# Nanobody substitutions against a Chlorobiaceae ASCH domain-containing protein

The nanobody covers a surface of strand, helix and loop on an ASCH domain-containing protein from Chlorobiaceae. All structures and binding outcomes here are computed, not measured.

Target: MDFSEFVLAFHEQIKVGSIFRNPKKGDSTVMSVKNGKVRYKREESNFYISIEVLYQAYSTFIGRKMSTKDLKAYKPEIFDQNGTPPGHGCNTTFLLCVLVEMNLARSIEGKGVSGDPFFVIIDSY

Starting nanobody: EVQLLESGGGLVQAGDSLRLSCAASGRTSSIKTMGWFRQAPGKEREFVAAIRLRRGSTYYADSVKGRFTISRDNAKNTVYLQMNSLKPEDTAIYYCAAIRAIIVTPDIRDSDIDYWGQGTQVTVSS

The predicted pose of the binder on its target:
């Protein structure tokens, strides 16, 4: 889908107050969606990611496997807390949760360990 | 403040079918996922099936794939487990489970569950 379709689908399918059970442990809660940005909460911390960045990752990896490791390499300033400037690792799993909820991927796979990171396979259609 | 009430358990013979129901009551609007676990005598409780209530996506344990089907009736706040081709190893107490969060993995654990039912016995004789 294109960006405009993605944004419409996102707003229809990802609601404020939605709670995702993270693949390893804990929850991610959607706290607000405004000005094209999502604020979500994990434990006591808030994180921010734009819908545009969610789309850019989706469109880049469409029809392929996309892991948390791939995302850290793709945009470390968003997804890698060791990046320059530093991003946030939580954004990787949040994006995977969003794609599964939007039915753009079936489920999060992998064990979330070195050599077997969490991943999805993004449906092309 | 969510209550889960299972029904439909019983004694059947191998090869038979059985349908379990789980009705949710109380503050049900907070529930995003419902499912079933089971516990055989002397074993740990294990995942059987789950359904995301809004999207209808389903997850199954490998041991029941192709034989069991989970479904929902959101108007009644009820989920069903259709169990076909039952085997003696399916003998267990079946627990309804409810989760306030959206489940995004096929690996659903006891620790993910927010509310449990009391359980209903299913016994499959040879």
């Amino acid at each position: 889908m294109d960006f405009s379709e993605f944004v419409l689908a996102f707003h229809e399918q990802i609601k404020v107050g939605s709670i995702f059970r993270n693949p390893k442990k804990g929850d991610s809660t959607v706290m607000s969606v405004k000005n094209g940005k999502v604020r979500y909460k994990r434990e006591e911390s808030n994180f921010y990611i734009s819908i545009e960045v969610l789309y850019q990752a989706y469109s880049t990896f469409i029809g392929r496997k996309m892991s948390t490791k791939d995302l850290k390499a793709y945009k470390p300033e968003i997804f890698d807390q060791n990046g320059t400037p530093p991003g946030h690792g939580c954004n990787t799993t949040f994006l995977l949760c969003v794609l599964v909820e939007m039915n753009l991927a079936r489920s999060i796979e992998g064990k979330g360990v070195s050599g077997d990171p969490f991943f999805v396979i993004i449906d092309s259609y | 403040e969510v209550q889960l009430l299972e029904s439909g358990g019983g004694l059947v013979q191998a090869g038979d079918s059985l349908r379990l129901s789980c009705a949710a009551s109380g503050r049900t609007s907070s529930i995003k996922t419902m499912g079933w676990f089971r516990q055989a005598p002397g074993k740990e409780r294990e995942f059987v099936a789950a359904i995301r209530l809004r999207r209808g996506s389903t997850y199954y344990a490998d041991s029941v794939k192709g034989r069991f089907t989970i479904s929902r009736d959101n108007a009644k706040n009820t989920v069903y487990l259709q169990m076909n081709s039952l085997k003696p190893e399916d003998t267990a107490i079946y627990y309804c489970a409810a989760i306030r969060a959206i489940i995004v993995t096929p690996d659903i654990r006891d620790s993910d569950i927010d509310y449990w039912g009391q359980g209903t016995q299913v016994t499959v004789s040879s």

Numbering is sequential along each chain, without an antibody scheme. The nanobody's CDR3 pairs with the target strand at I19 and R21 and reaches the loops around P23 and I108, while CDR2 faces helical Q13, V100 and E101. Each mutant is compared with the working design, the best so far. Substituted residues always belong to the nanobody.

## 1. R55L+T58F+I102S

In CDR2, R55 hydrogen-bonds to target Q13 and the E101 backbone, and T58 grazes target R106. In CDR3, I102 pairs with the strand and packs against target F20 and E101. Computed binding goes down. S102 keeps the pairing and hydrogen-bonds to target E101, L55 meets target N103, and F58's backbone bonds to target R106. Less hydrophobic bulk against F20 may contribute.

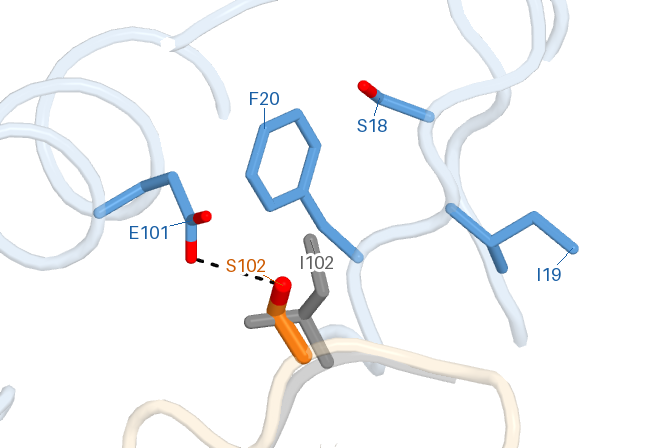
I102S near target I19, F20 and E101, with the old side chain gray, the new one orange and target residues blue. Dashes in these pictures mark polar contacts in a single prediction; some don't hold up in repeat predictions, and the text doesn't count them.

## 2. R55N+V104T+T105S

R55 contacts target Q13 and E101. In CDR3, V104 packs against target C97, V100 and I108, and T105 against target P23. Predicted binding is stronger, and this becomes the working design. N55 hydrogen-bonds to target N103 and S105 to the target I108 backbone, while T104, shaped like valine, preserves the packing. The new bonds may help, though no substitution is isolated.

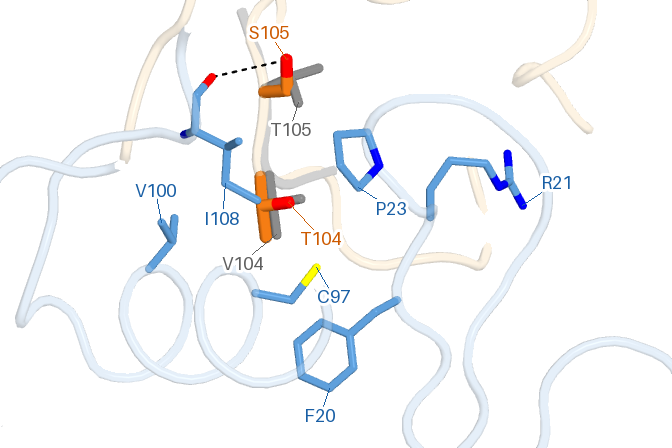
V104T+T105S near target P23, C97, V100 and I108.

## 3. D112N

D112, in CDR3, rests against target R21 and bonds to it through its own backbone. The substitution is predicted to be deleterious. N112 keeps both interactions, but nanobody R109 loses its hydrogen bond to the target K24 backbone, suggesting an indirect effect on the loop.

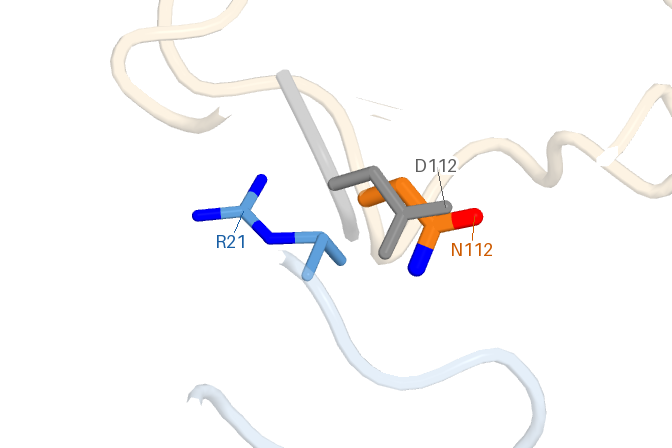
D112N beside target R21.

## 4. A101L+D107Y

In CDR3, A101 sits against target I19 and R21, while D107 has no stable contact. Predicted binding is weaker. L101 also reaches target D27 and Y107's backbone bonds to R21, but nanobody D112 loses its bond to R21 and D114 its salt bridge. Added bulk may disturb the arrangement around this arginine.

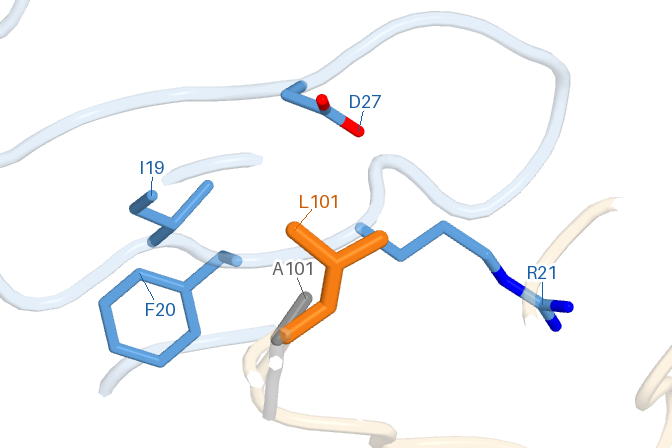
A101L near target I19, R21 and D27.

## 5. S57R+I108V

S57, in CDR2, brushes target N103, and nanobody I108 has no lasting contact. Computed binding goes up, and both substitutions are carried forward. R57 packs against target V100 and hydrogen-bonds to its backbone, taking over from nanobody R52, and also bonds to target N103. V108 stays uninvolved, so arginine's reach is the likelier, though unproven, explanation.

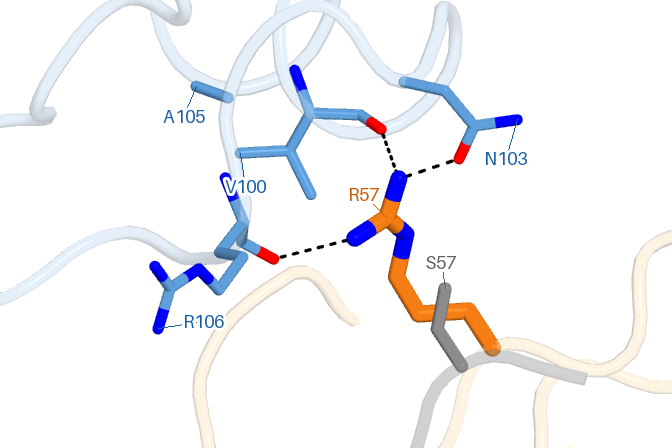
S57R near target V100 and N103.

## 6. R109Y

R109, in CDR3, hydrogen-bonds to the target K24 backbone. The substitution is predicted to be strongly damaging. Y109 finds no stable contact, probably because a rigid ring cannot replace a long, flexible hydrogen-bond donor at this loop.

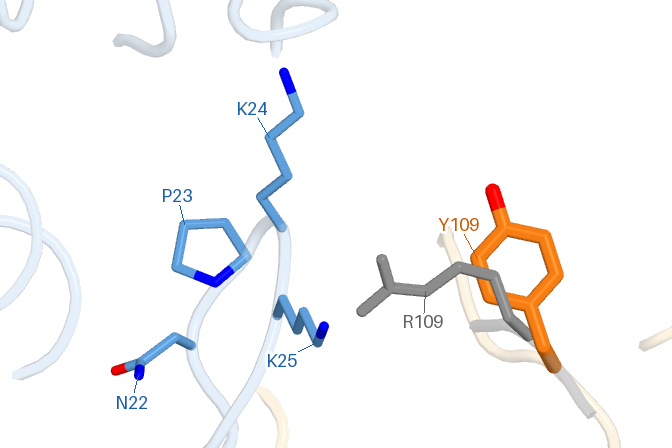
R109Y beside target P23, K24 and K25.

## 7. A101H+D114V

A101 touches target I19 and R21, and D114, in CDR3, forms a salt bridge with R21. Computed binding goes down sharply. H101 hydrogen-bonds to target D27, but V114 contacts nothing steadily, nanobody D112 loses its bond to R21, and nanobody R109 lies against that like-charged residue. Crowding and lost charge pairing are both plausible causes.

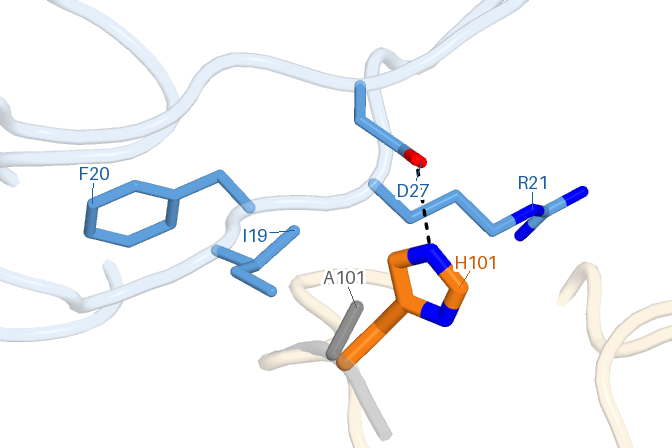
A101H near target I19, R21 and D27.

## 8. I103N+D112L

I103, in CDR3, now only skims target R21, while D112 packs against it and bonds through the backbone. Predicted binding is much weaker. The complex cannot be modelled with confidence, so contacts offer no explanation.

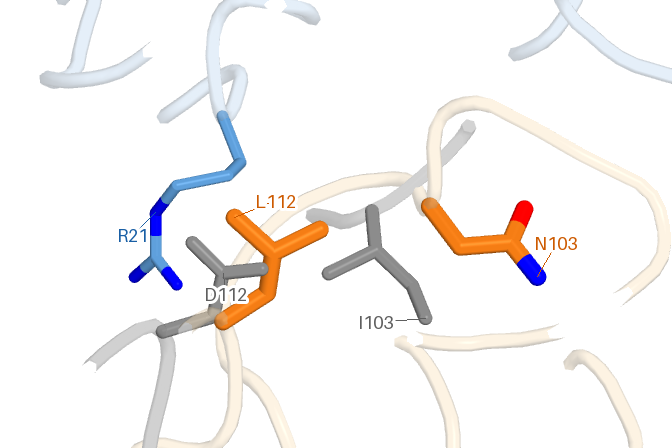
I103N+D112L beside target R21.

## 9. A101W

A101 lies against target I19 and R21. This single substitution is predicted to be highly deleterious. No reliable binding arrangement emerges; tryptophan is probably too large for a site so close to the paired backbones.

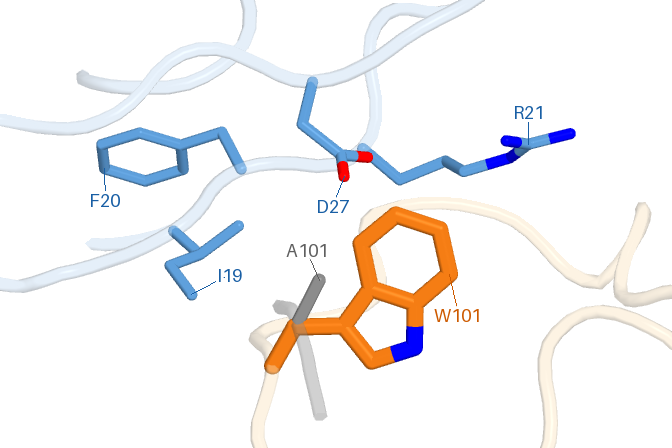
A101W near target I19, R21 and D27.

## 10. I103K+T104V+I113G

In CDR3, I103 and I113 lightly touch target R21, and T104 packs against target C97, V100 and I108. Computed binding goes down steeply, and the nanobody's placement is uncertain. Valine held position 104 in the starting interface, so suspicion falls on the lost isoleucines, which may support the loop.

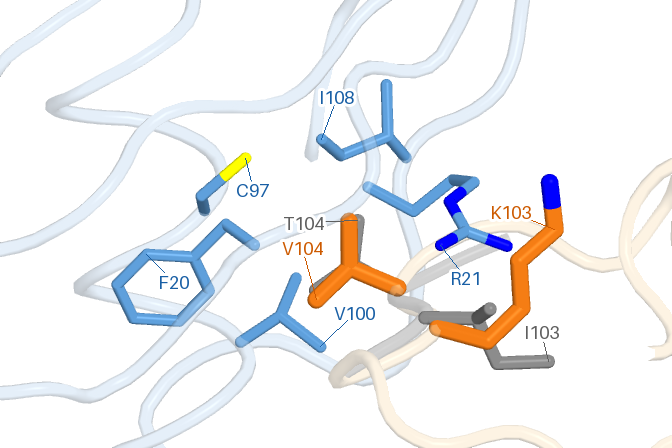
I103K+T104V near target R21, C97, V100 and I108.

## 11. D112F

D112 meets target R21 through packing and a backbone hydrogen bond. The substitution is predicted to be beneficial and joins the working design. F112 retains both interactions, and nanobody T104 now also packs against target F20. An aromatic ring may suit arginine's flat, charged end. Aspartate's charge is evidently dispensable in the models, so its removal alone is unlikely to explain D112N.

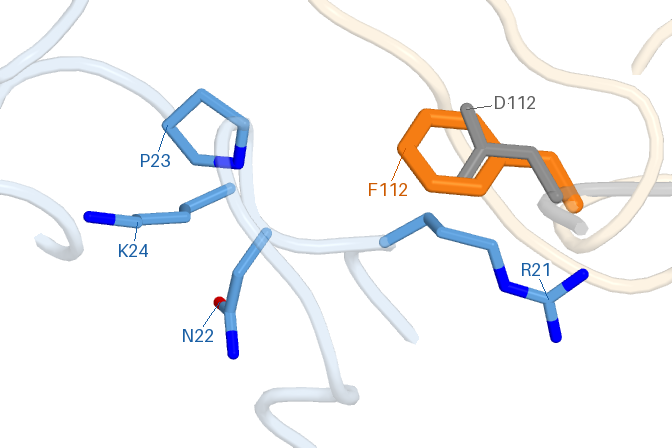
D112F near target R21, P23 and K24.

## 12. R52E+T104Q+S105R

R52, in CDR2, forms a salt bridge with target E101. T104 contacts target F20, C97, V100 and I108, and S105 bonds to the target I108 backbone. Predicted binding is far weaker. E52 disengages and Q104 loses F20, although R105 bonds to the backbone of target P23 and G110 and reaches target F118. Placing an acid near E101 is a likely contributor.

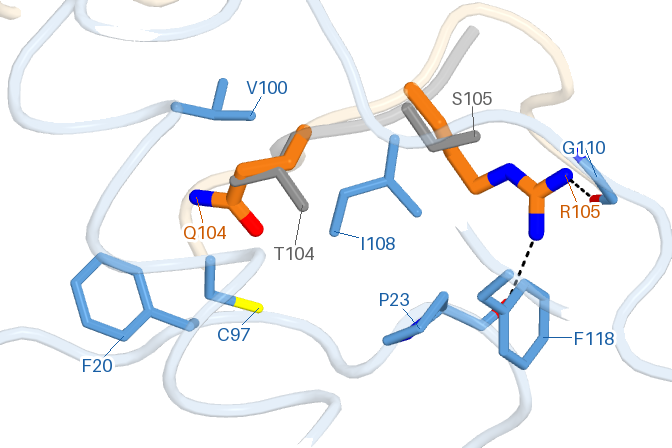
T104Q+S105R near target F20, P23, I108, G110 and F118.

## 13. R57Y+S105W+F112Q

In the working design, R57 contacts target V100 and forms a salt bridge with target E101. S105 touches target I108, and F112 target R21. The combination is predicted to be severely damaging, leaving no dependable model of the complex. Every part of the site touched by these residues is altered at once, so the cause is unresolved.

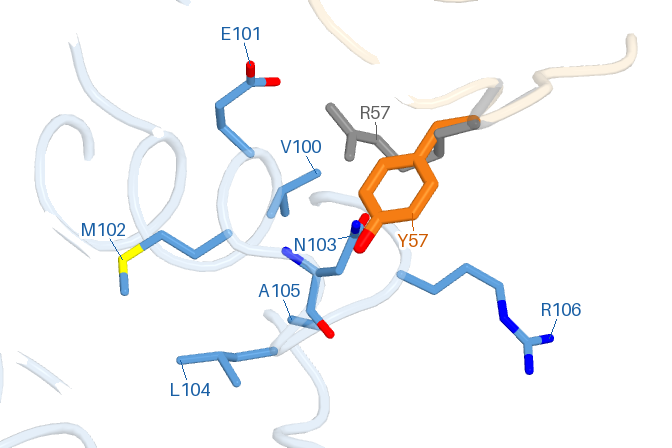
R57Y, laid onto the earlier design's pose, near target V100, E101 and N103.

## 14. R54I+Y59K

In CDR2, R54 packs against target Q13 and forms a salt bridge with target E101, while Y59 rests on target S107. Computed binding goes down substantially. Neither replacement holds a contact, and nanobody R57 loses its salt bridge and its packing against target V100. The arginines around E101 may depend on one another.

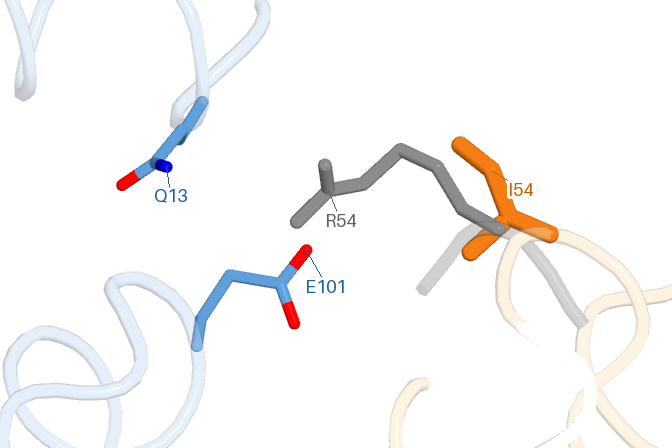
R54I near target Q13 and E101.

## 15. I103N

I103 makes only marginal contact with target R21. Even so, predicted binding is much weaker. N103 has no stable partner, and nanobody R57 shifts from target V100 and E101 to R106. The isoleucine may therefore support CDR3's shape, and its loss could suffice to explain mutant 8.

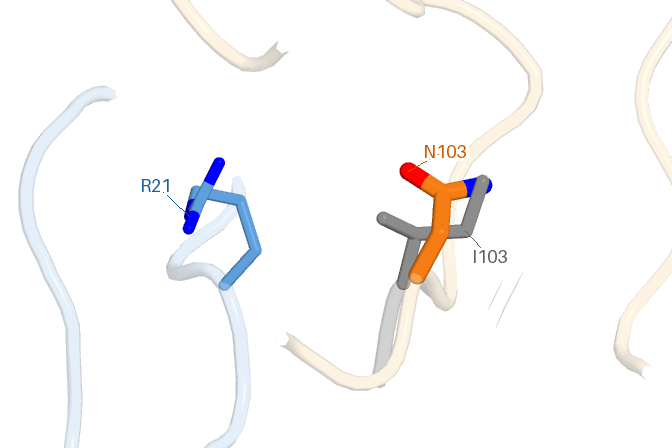
I103N beside target R21.

## 16. A101I+I102V

A101 touches target I19 and R21, and I102 pairs with their backbone while packing against target F20 and E101. The pair is predicted to be strongly deleterious, with no trustworthy placement. Crowding at nanobody position 101 would fit the other enlargements there, but I102V may also contribute.

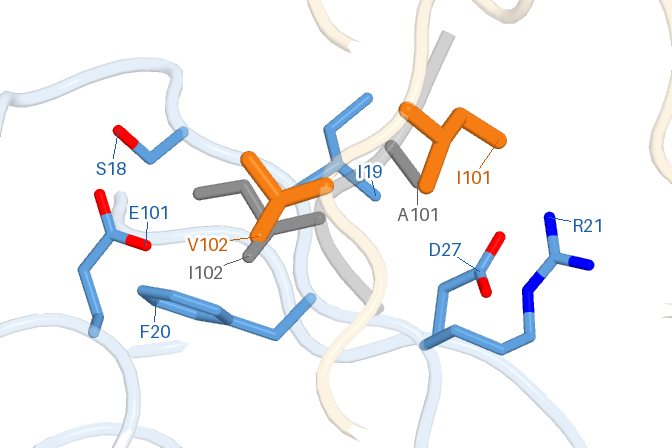
A101I+I102V near target I19, F20, R21 and E101.

## The resulting design and what the target favors

The best design is mutant 11, carrying R55N+S57R+V104T+T105S+I108V+D112F. Its interface is modelled confidently, and its predicted binding is far stronger than the starting nanobody's.

Final nanobody: EVQLLESGGGLVQAGDSLRLSCAASGRTSSIKTMGWFRQAPGKEREFVAAIRLRNGRTYYADSVKGRFTISRDNAKNTVYLQMNSLKPEDTAIYYCAAIRAIITSPDVRDSFIDYWGQGTQVTVSS

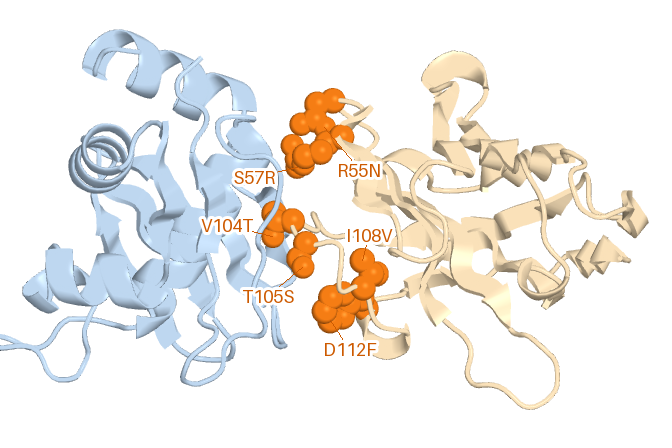
The final complex, with the target pale blue, the nanobody pale orange and side chains that differ from the start as orange spheres.

The predictions favor a CDR3 that pairs with the target strand, with small A101 beside hydrophobic I102. Compact T104 suits the patch formed by target F20, C97, V100 and I108, and S105 bonds to the adjacent backbone. Target R21 is best met by aromatic F112 and acidic D114, and the target P23–K24 backbone by nanobody R109. In CDR2, positively charged R52, R54 and R57 surround target E101, while Y59 covers target S107. Several of these preferences rest only on combined substitutions.

The predictions disfavor bulk at nanobody position 101, polar replacements for I103, asparagine at 112, tyrosine at 109, and combinations that remove the charged partners of target R21 or E101.